Tuning a nanobody against a DUF86 domain protein

The target was a DUF86 domain-containing protein from Actinomycetes, possibly one domain of a longer chain. The site was a mostly helical surface that mixed charged and hydrophobic side chains.

Target sequence: MSRTEPELLRTALLHLDFIDEYASMDLEQSVVVDAIALRLAGMIDALSGLPAPVLDDLFGEDWSAMRGLRNRIAHGYHLVAPEVLRITVIEELPDVREIIESRLRTS

Starting nanobody: QVQLVETGGGLVQAGGSLRLSCAASGNTKGILTMGWYRQAPGKQRELVAAITFTGKANYADSVQGRFTISRDNAKNAVYLQMNSLTPEDTAVYFCNAESVLRFGSDGAPDYWGQGTQVTVSS

Modelled complex:
């Protein structure tokens, strides 16, 4: 069965909840950063189930950037600098969470 | 578009101290590493100290133990406490910020301040 838009958005939020939990730990520890990367890939995979027009409306050019990050995590994780993941968690994911939550409130 | 503004340079006697400050303004999200470089007349610009987003610092050998870098992410500022200065520390000191585009995308520029003169008299 195809997953619905709300189901995909809630799945993405579940991954974000785990990321928030891990981010309260020591971000200098490599195991914490690795766990965040896995959850970040899961979040992006859930969002990838949405139709392209929906993704464009929600994220614009950021969607292409998120797919690029997901691909690097999956196929070349050594190419993802830990400091980039730390900045993504601290500075970028709050915006992503708000976009998803706002979409759920109005859908 | 990040603008970096240095303050705190000046003239000081050998053995003295100075504290440099650099404030970043504009679109400051995505700044990974901030740091200080210096350039003496006729020499290449060289790294003095750098500090990561999470506060991990590294120093040039010539300043280790005398200089301390610190960072205030809330103010988007970086500081260099310079102690036990010698005439060889005389240079223009530049603030630098290395950045990344969103989600680690390539192509972000580095940002540079205009520089502040530090002169250490013997």

Residues are numbered sequentially along each chain, without an antibody numbering scheme. The structures and outcomes here were all computed, with no measured affinities behind them. Each variant was built on, and compared with, the best design so far, called the template.

The first substitution was F103L, in the binder's CDR3 loop. Phe103 lay against the target's Asp62, Ala65, Met66, Leu69, Thr88, Glu92 and Val96, and its backbone hydrogen-bonded to Arg72 and Glu92. The variant was predicted to perform far worse than the template. It could not be placed reliably on the target, perhaps because leucine cannot fill the space that a broad, flat ring does.

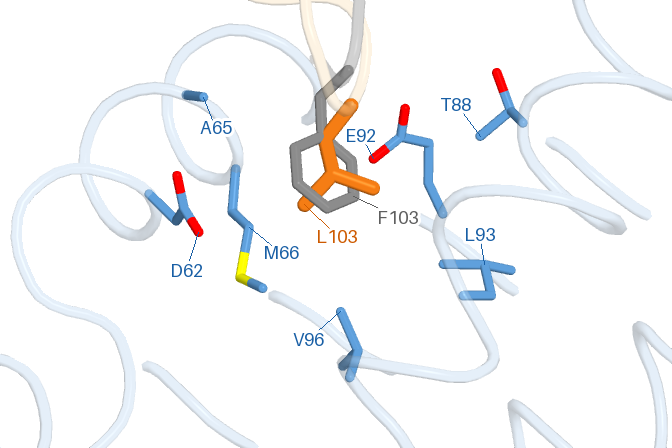
F103L beside target Asp62, Met66, Thr88 and Glu92, with the old side chain in gray, the new one in orange and the target's residues in blue. In every panel, a dashed line is a polar contact in that particular model; some don't hold up in repeat predictions, and the text doesn't count them.

V100S changed a CDR3 valine that only grazed the target's Val84. With it, the binder was expected to bind less avidly, and its position became uncertain. So faint a contact hardly explains the loss, though valine may have helped shape the loop.

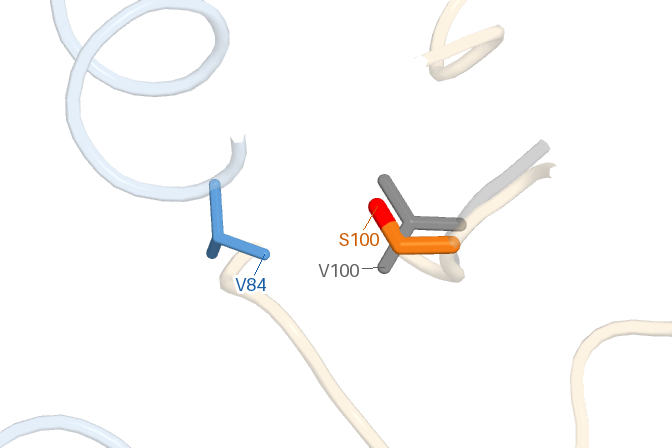
V100S beside target Val84.

K56R, in CDR2, replaced a lysine at the fringe of the target's Glu28. In predicted binding, it left the nanobody on par with the template. Arginine formed a salt bridge with Glu28 but also came near the target's positively charged Arg86, so attraction and repulsion may have cancelled.

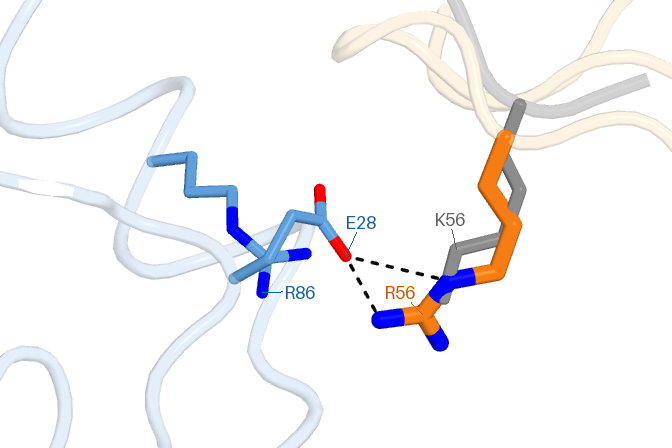
K56R with target Glu28 and Arg86.

F53L altered a CDR2 phenylalanine that rested on the target's Ile87, Ile90 and Glu91. The substitution impaired predicted binding and left no trustworthy arrangement of the complex. Leucine is hydrophobic too, but probably covered the isoleucines less well.

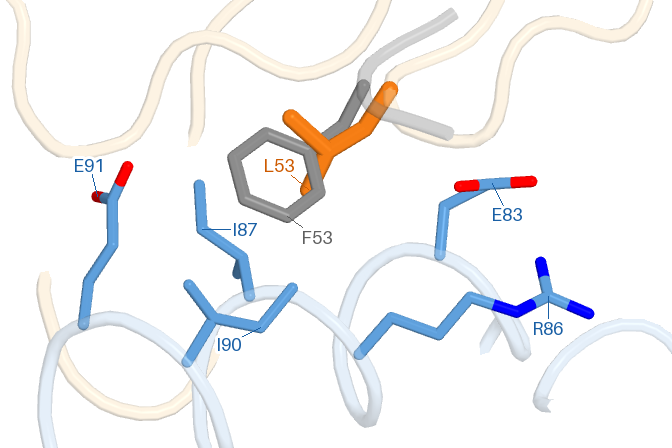
F53L with target Ile87, Ile90 and Glu91.

L32W enlarged a CDR1 leucine that sat against the target's Glu83 and Ile87. Carrying it, the binder formed a weaker modelled interaction than the template did. No dependable binding mode emerged, and the bulky indole may have lacked room.

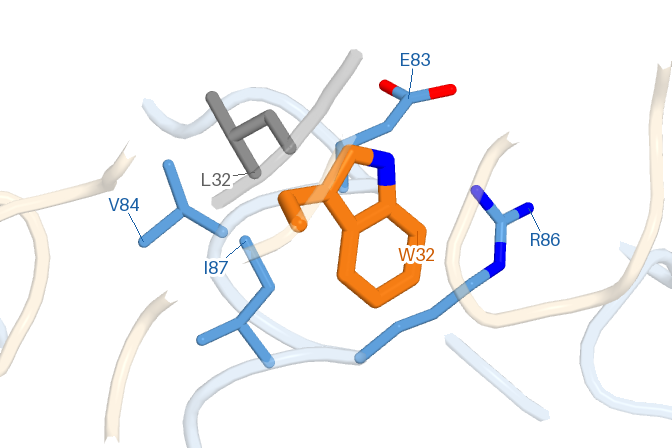
L32W with target Glu83, Val84, Arg86 and Ile87.

F53M returned to the binder's ring over target Ile87, Ile90 and Glu91. This variant's computed engagement with the target faded, again without a well-defined complex. Flexible methionine seemed no better able than leucine to stand in for a rigid aromatic face.

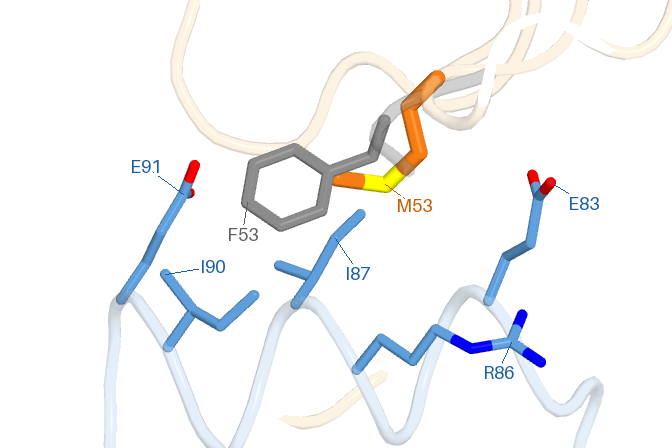
F53M with target Ile87, Ile90 and Glu91.

G30L added a side chain in CDR1, where glycine had offered a backbone hydrogen bond to the target's Glu91. The variant was predicted to perform better than the template. Leu30 nestled against the target's Ile87 and Glu92, and the newly buried surface plausibly outweighed the hydrogen bond, which was no longer seen. G30L became part of the template.

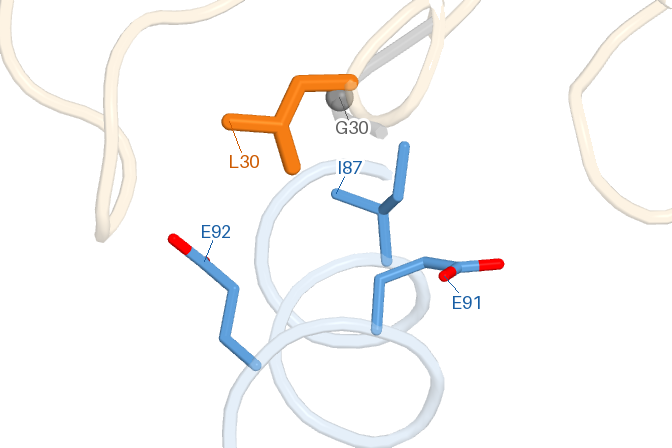
G30L with target Ile87, Glu91 and Glu92.

F103Q put a polar amide in place of the binder's ring among target Met66, Leu69, Val96 and their neighbours. The model suggested far less avid binding and could not settle on a placement. Like leucine, glutamine lacks the ring's shape, and burying its amide among hydrophobic groups would probably cost more still.

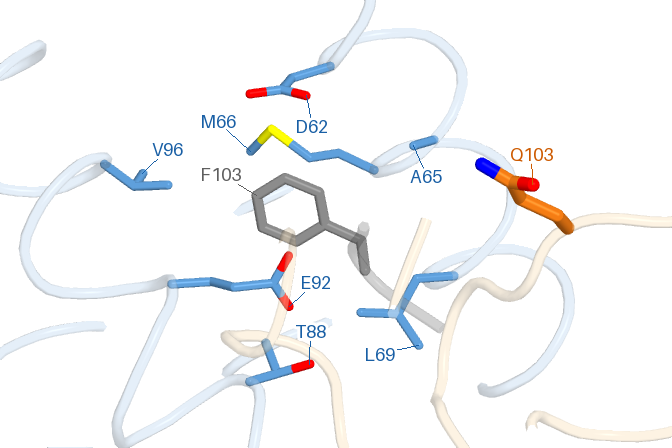
F103Q laid onto the earlier design's pose, with target Met66, Leu69, Thr88 and Val96.

S99K changed a CDR3 serine that had no lasting contact with the target. In predicted binding, it made the nanobody superior to the template. Lys99 made no lasting contact either, but backbone hydrogen bonds appeared elsewhere, from binder Leu30 to target Glu91 and from binder Thr54 to target Glu83. The effect was presumably indirect, through loop positioning or long-range attraction to the site's acidic residues. S99K joined G30L in the template.

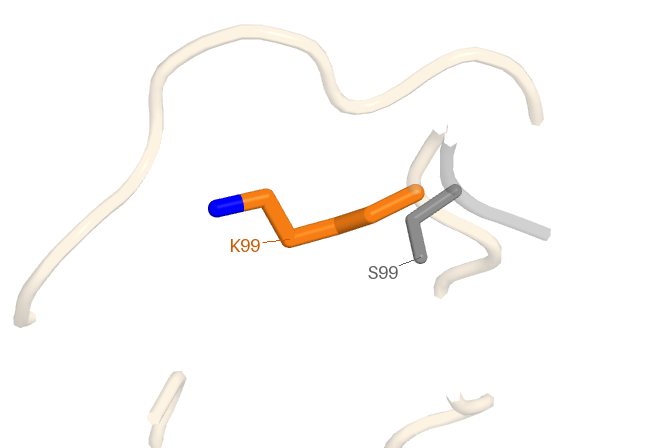
S99K, with no target residue close enough to be drawn.

K56Y revisited the binder's lysine that brushed target Glu28. The substitution did not appreciably move predicted binding, and the template stayed as it was. Tyrosine found no steady partner. Together with the arginine result, this suggested that position 56 contributed little.

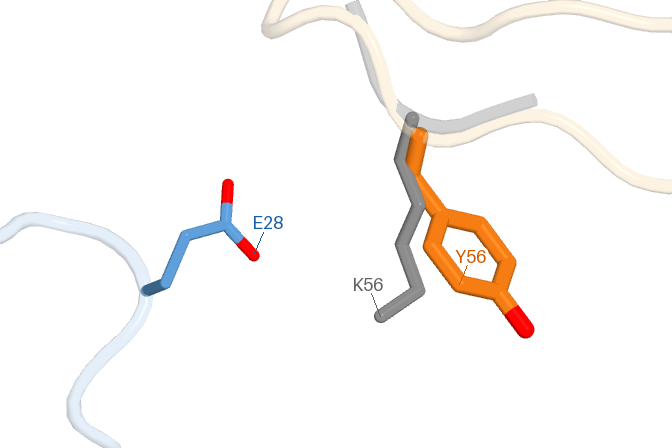
K56Y near target Glu28.

F53W enlarged the binder's ring, which in this template lay on target Ile87 and Ile90. The resulting interaction was computed to be weaker. Trp53 kept both isoleucine contacts and added a hydrogen bond to the target's Glu91. However, binder Leu30 lost its hold on Ile87, binder Thr52 lost its hydrogen bond to target Glu83, and Thr54 lost its backbone bond to the same glutamate. The larger ring seemingly displaced its neighbours, so phenylalanine looked like the best fit of the residues tried.

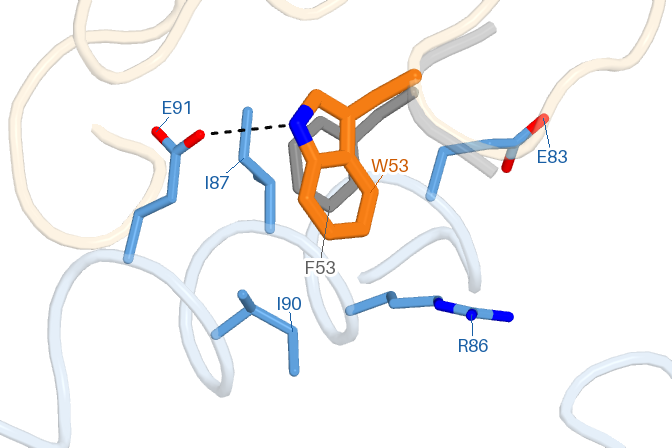
F53W with target Glu83, Ile87, Ile90 and Glu91.

T54I replaced a CDR2 threonine that touched the target's Glu83 and Arg86 and hydrogen-bonded to Glu83 through both backbone and side chain. Predicted engagement remained steady. Ile54 gave up those bonds and leaned on target Glu28 and Arg86, apparently an even trade of polar contact for packing. The template kept threonine.

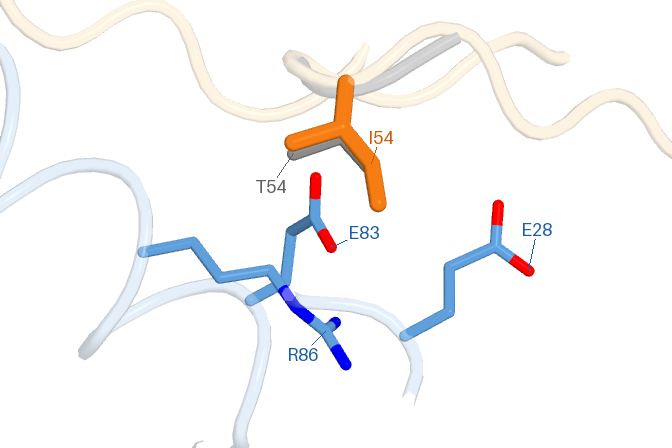
T54I with target Glu28, Glu83 and Arg86.

G104R changed a CDR3 glycine whose backbone hydrogen-bonded to the target's Arg72. The variant performed far worse than the template in the predictions. Arg104 only skimmed target Arg72 and Val84, and both that hydrogen bond and the backbone bond from binder Thr54 to target Glu83 disappeared. The loop may have needed glycine's small size or flexibility, and a positive charge near Arg72 was unlikely to help.

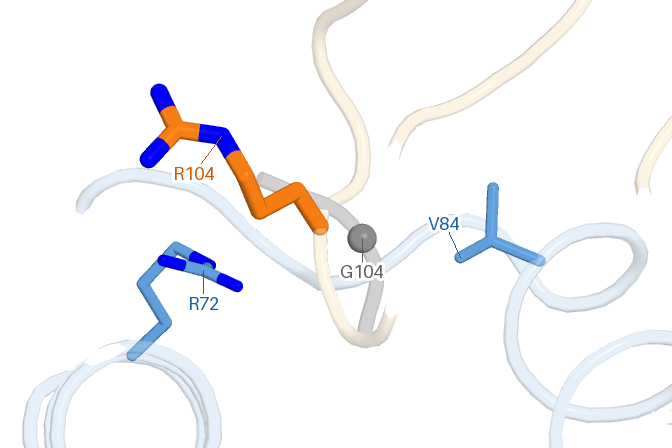
G104R with target Arg72 and Val84.

F103L was then tried on the template carrying G30L/S99K, where Phe103 retained its original contacts around target Met66, Leu69 and Glu92. The binder was again expected to bind far less avidly, with no reliable placement. The gains elsewhere evidently could not make up for the missing ring.

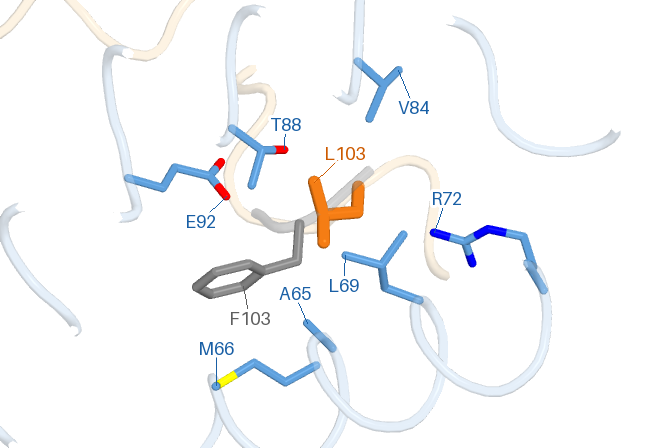
F103L with target Met66, Leu69, Arg72 and Glu92.

G104P placed proline at the binder's glycine that bonded to target Arg72. In modelled binding, this made the nanobody far inferior to the template, and no convincing complex formed. Proline restricts the backbone and has no amide hydrogen. Since arginine also fared badly, the likeliest shared cause was the loss of a close fit or backbone shape that glycine allowed.

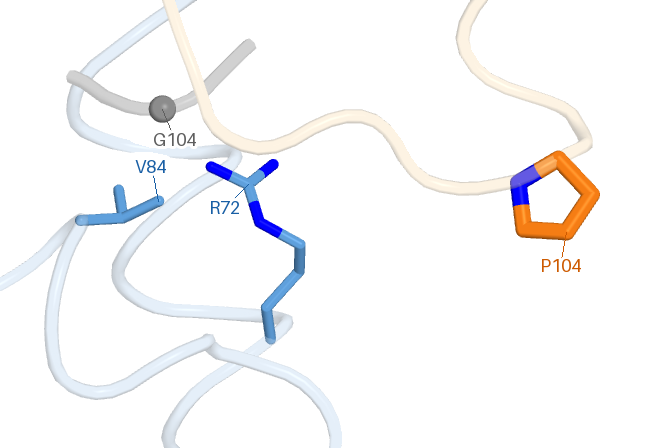
G104P laid onto the earlier design's pose, with target Arg72 and Val84.

S105V changed a CDR3 serine in light contact with the target's Ala65 and Arg72. It left predicted binding about the same and was not kept. Valine settled against Ala65, but a small contact at the edge probably added too little to matter.

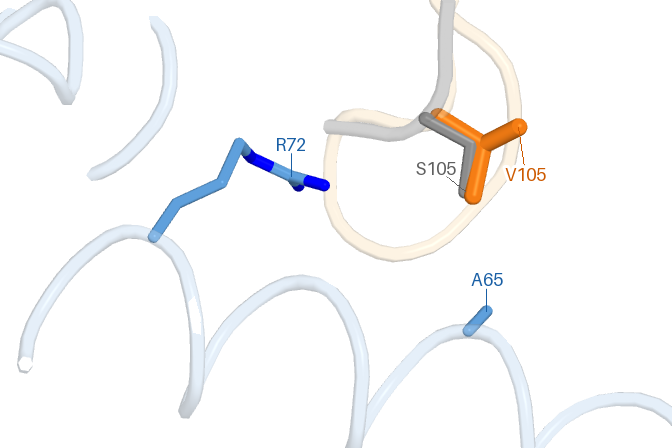
S105V with target Ala65 and Arg72.

The best design overall carried G30L/S99K. It was predicted to bind far better than the starting nanobody, although confidence in its modelled interface was only moderate.

Final sequence: QVQLVETGGGLVQAGGSLRLSCAASGNTKLILTMGWYRQAPGKQRELVAAITFTGKANYADSVQGRFTISRDNAKNAVYLQMNSLTPEDTAVYFCNAEKVLRFGSDGAPDYWGQGTQVTVSS

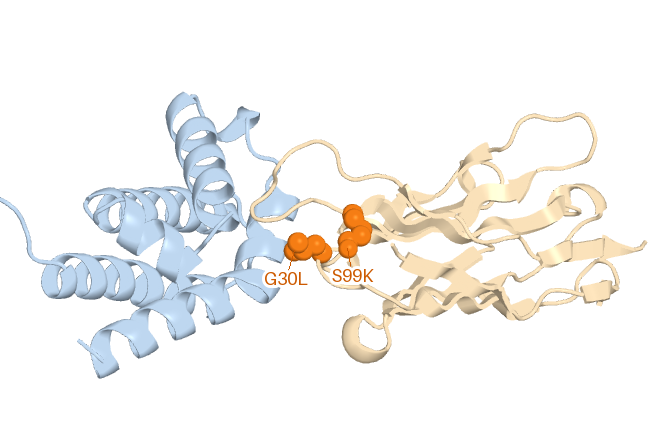
The final complex, with the target in pale blue, the binder in pale orange and the side chains that differ from the start as orange spheres.

For this target, the predictions favored a CDR3 anchor of Phe103 against target Met66, Leu69 and Val96, followed by Gly104 with its backbone bonded to target Arg72. Binder Arg102 formed salt bridges with target Asp62 and Glu92, though it was never varied. Around the target's Ile87 and Ile90, they favored closely fitted hydrophobic side chains, phenylalanine at binder position 53 and leucine at 30, with Leu32 beside target Glu83. Val100 and Lys99 were preferred despite little or no direct contact, while positions 54, 56 and 105 tolerated the substitutions tried without gain. The predictions argued against giving up the ring at 53 or 103, crowding 32 or 53 with tryptophan, putting serine at 100, and replacing the glycine at 104.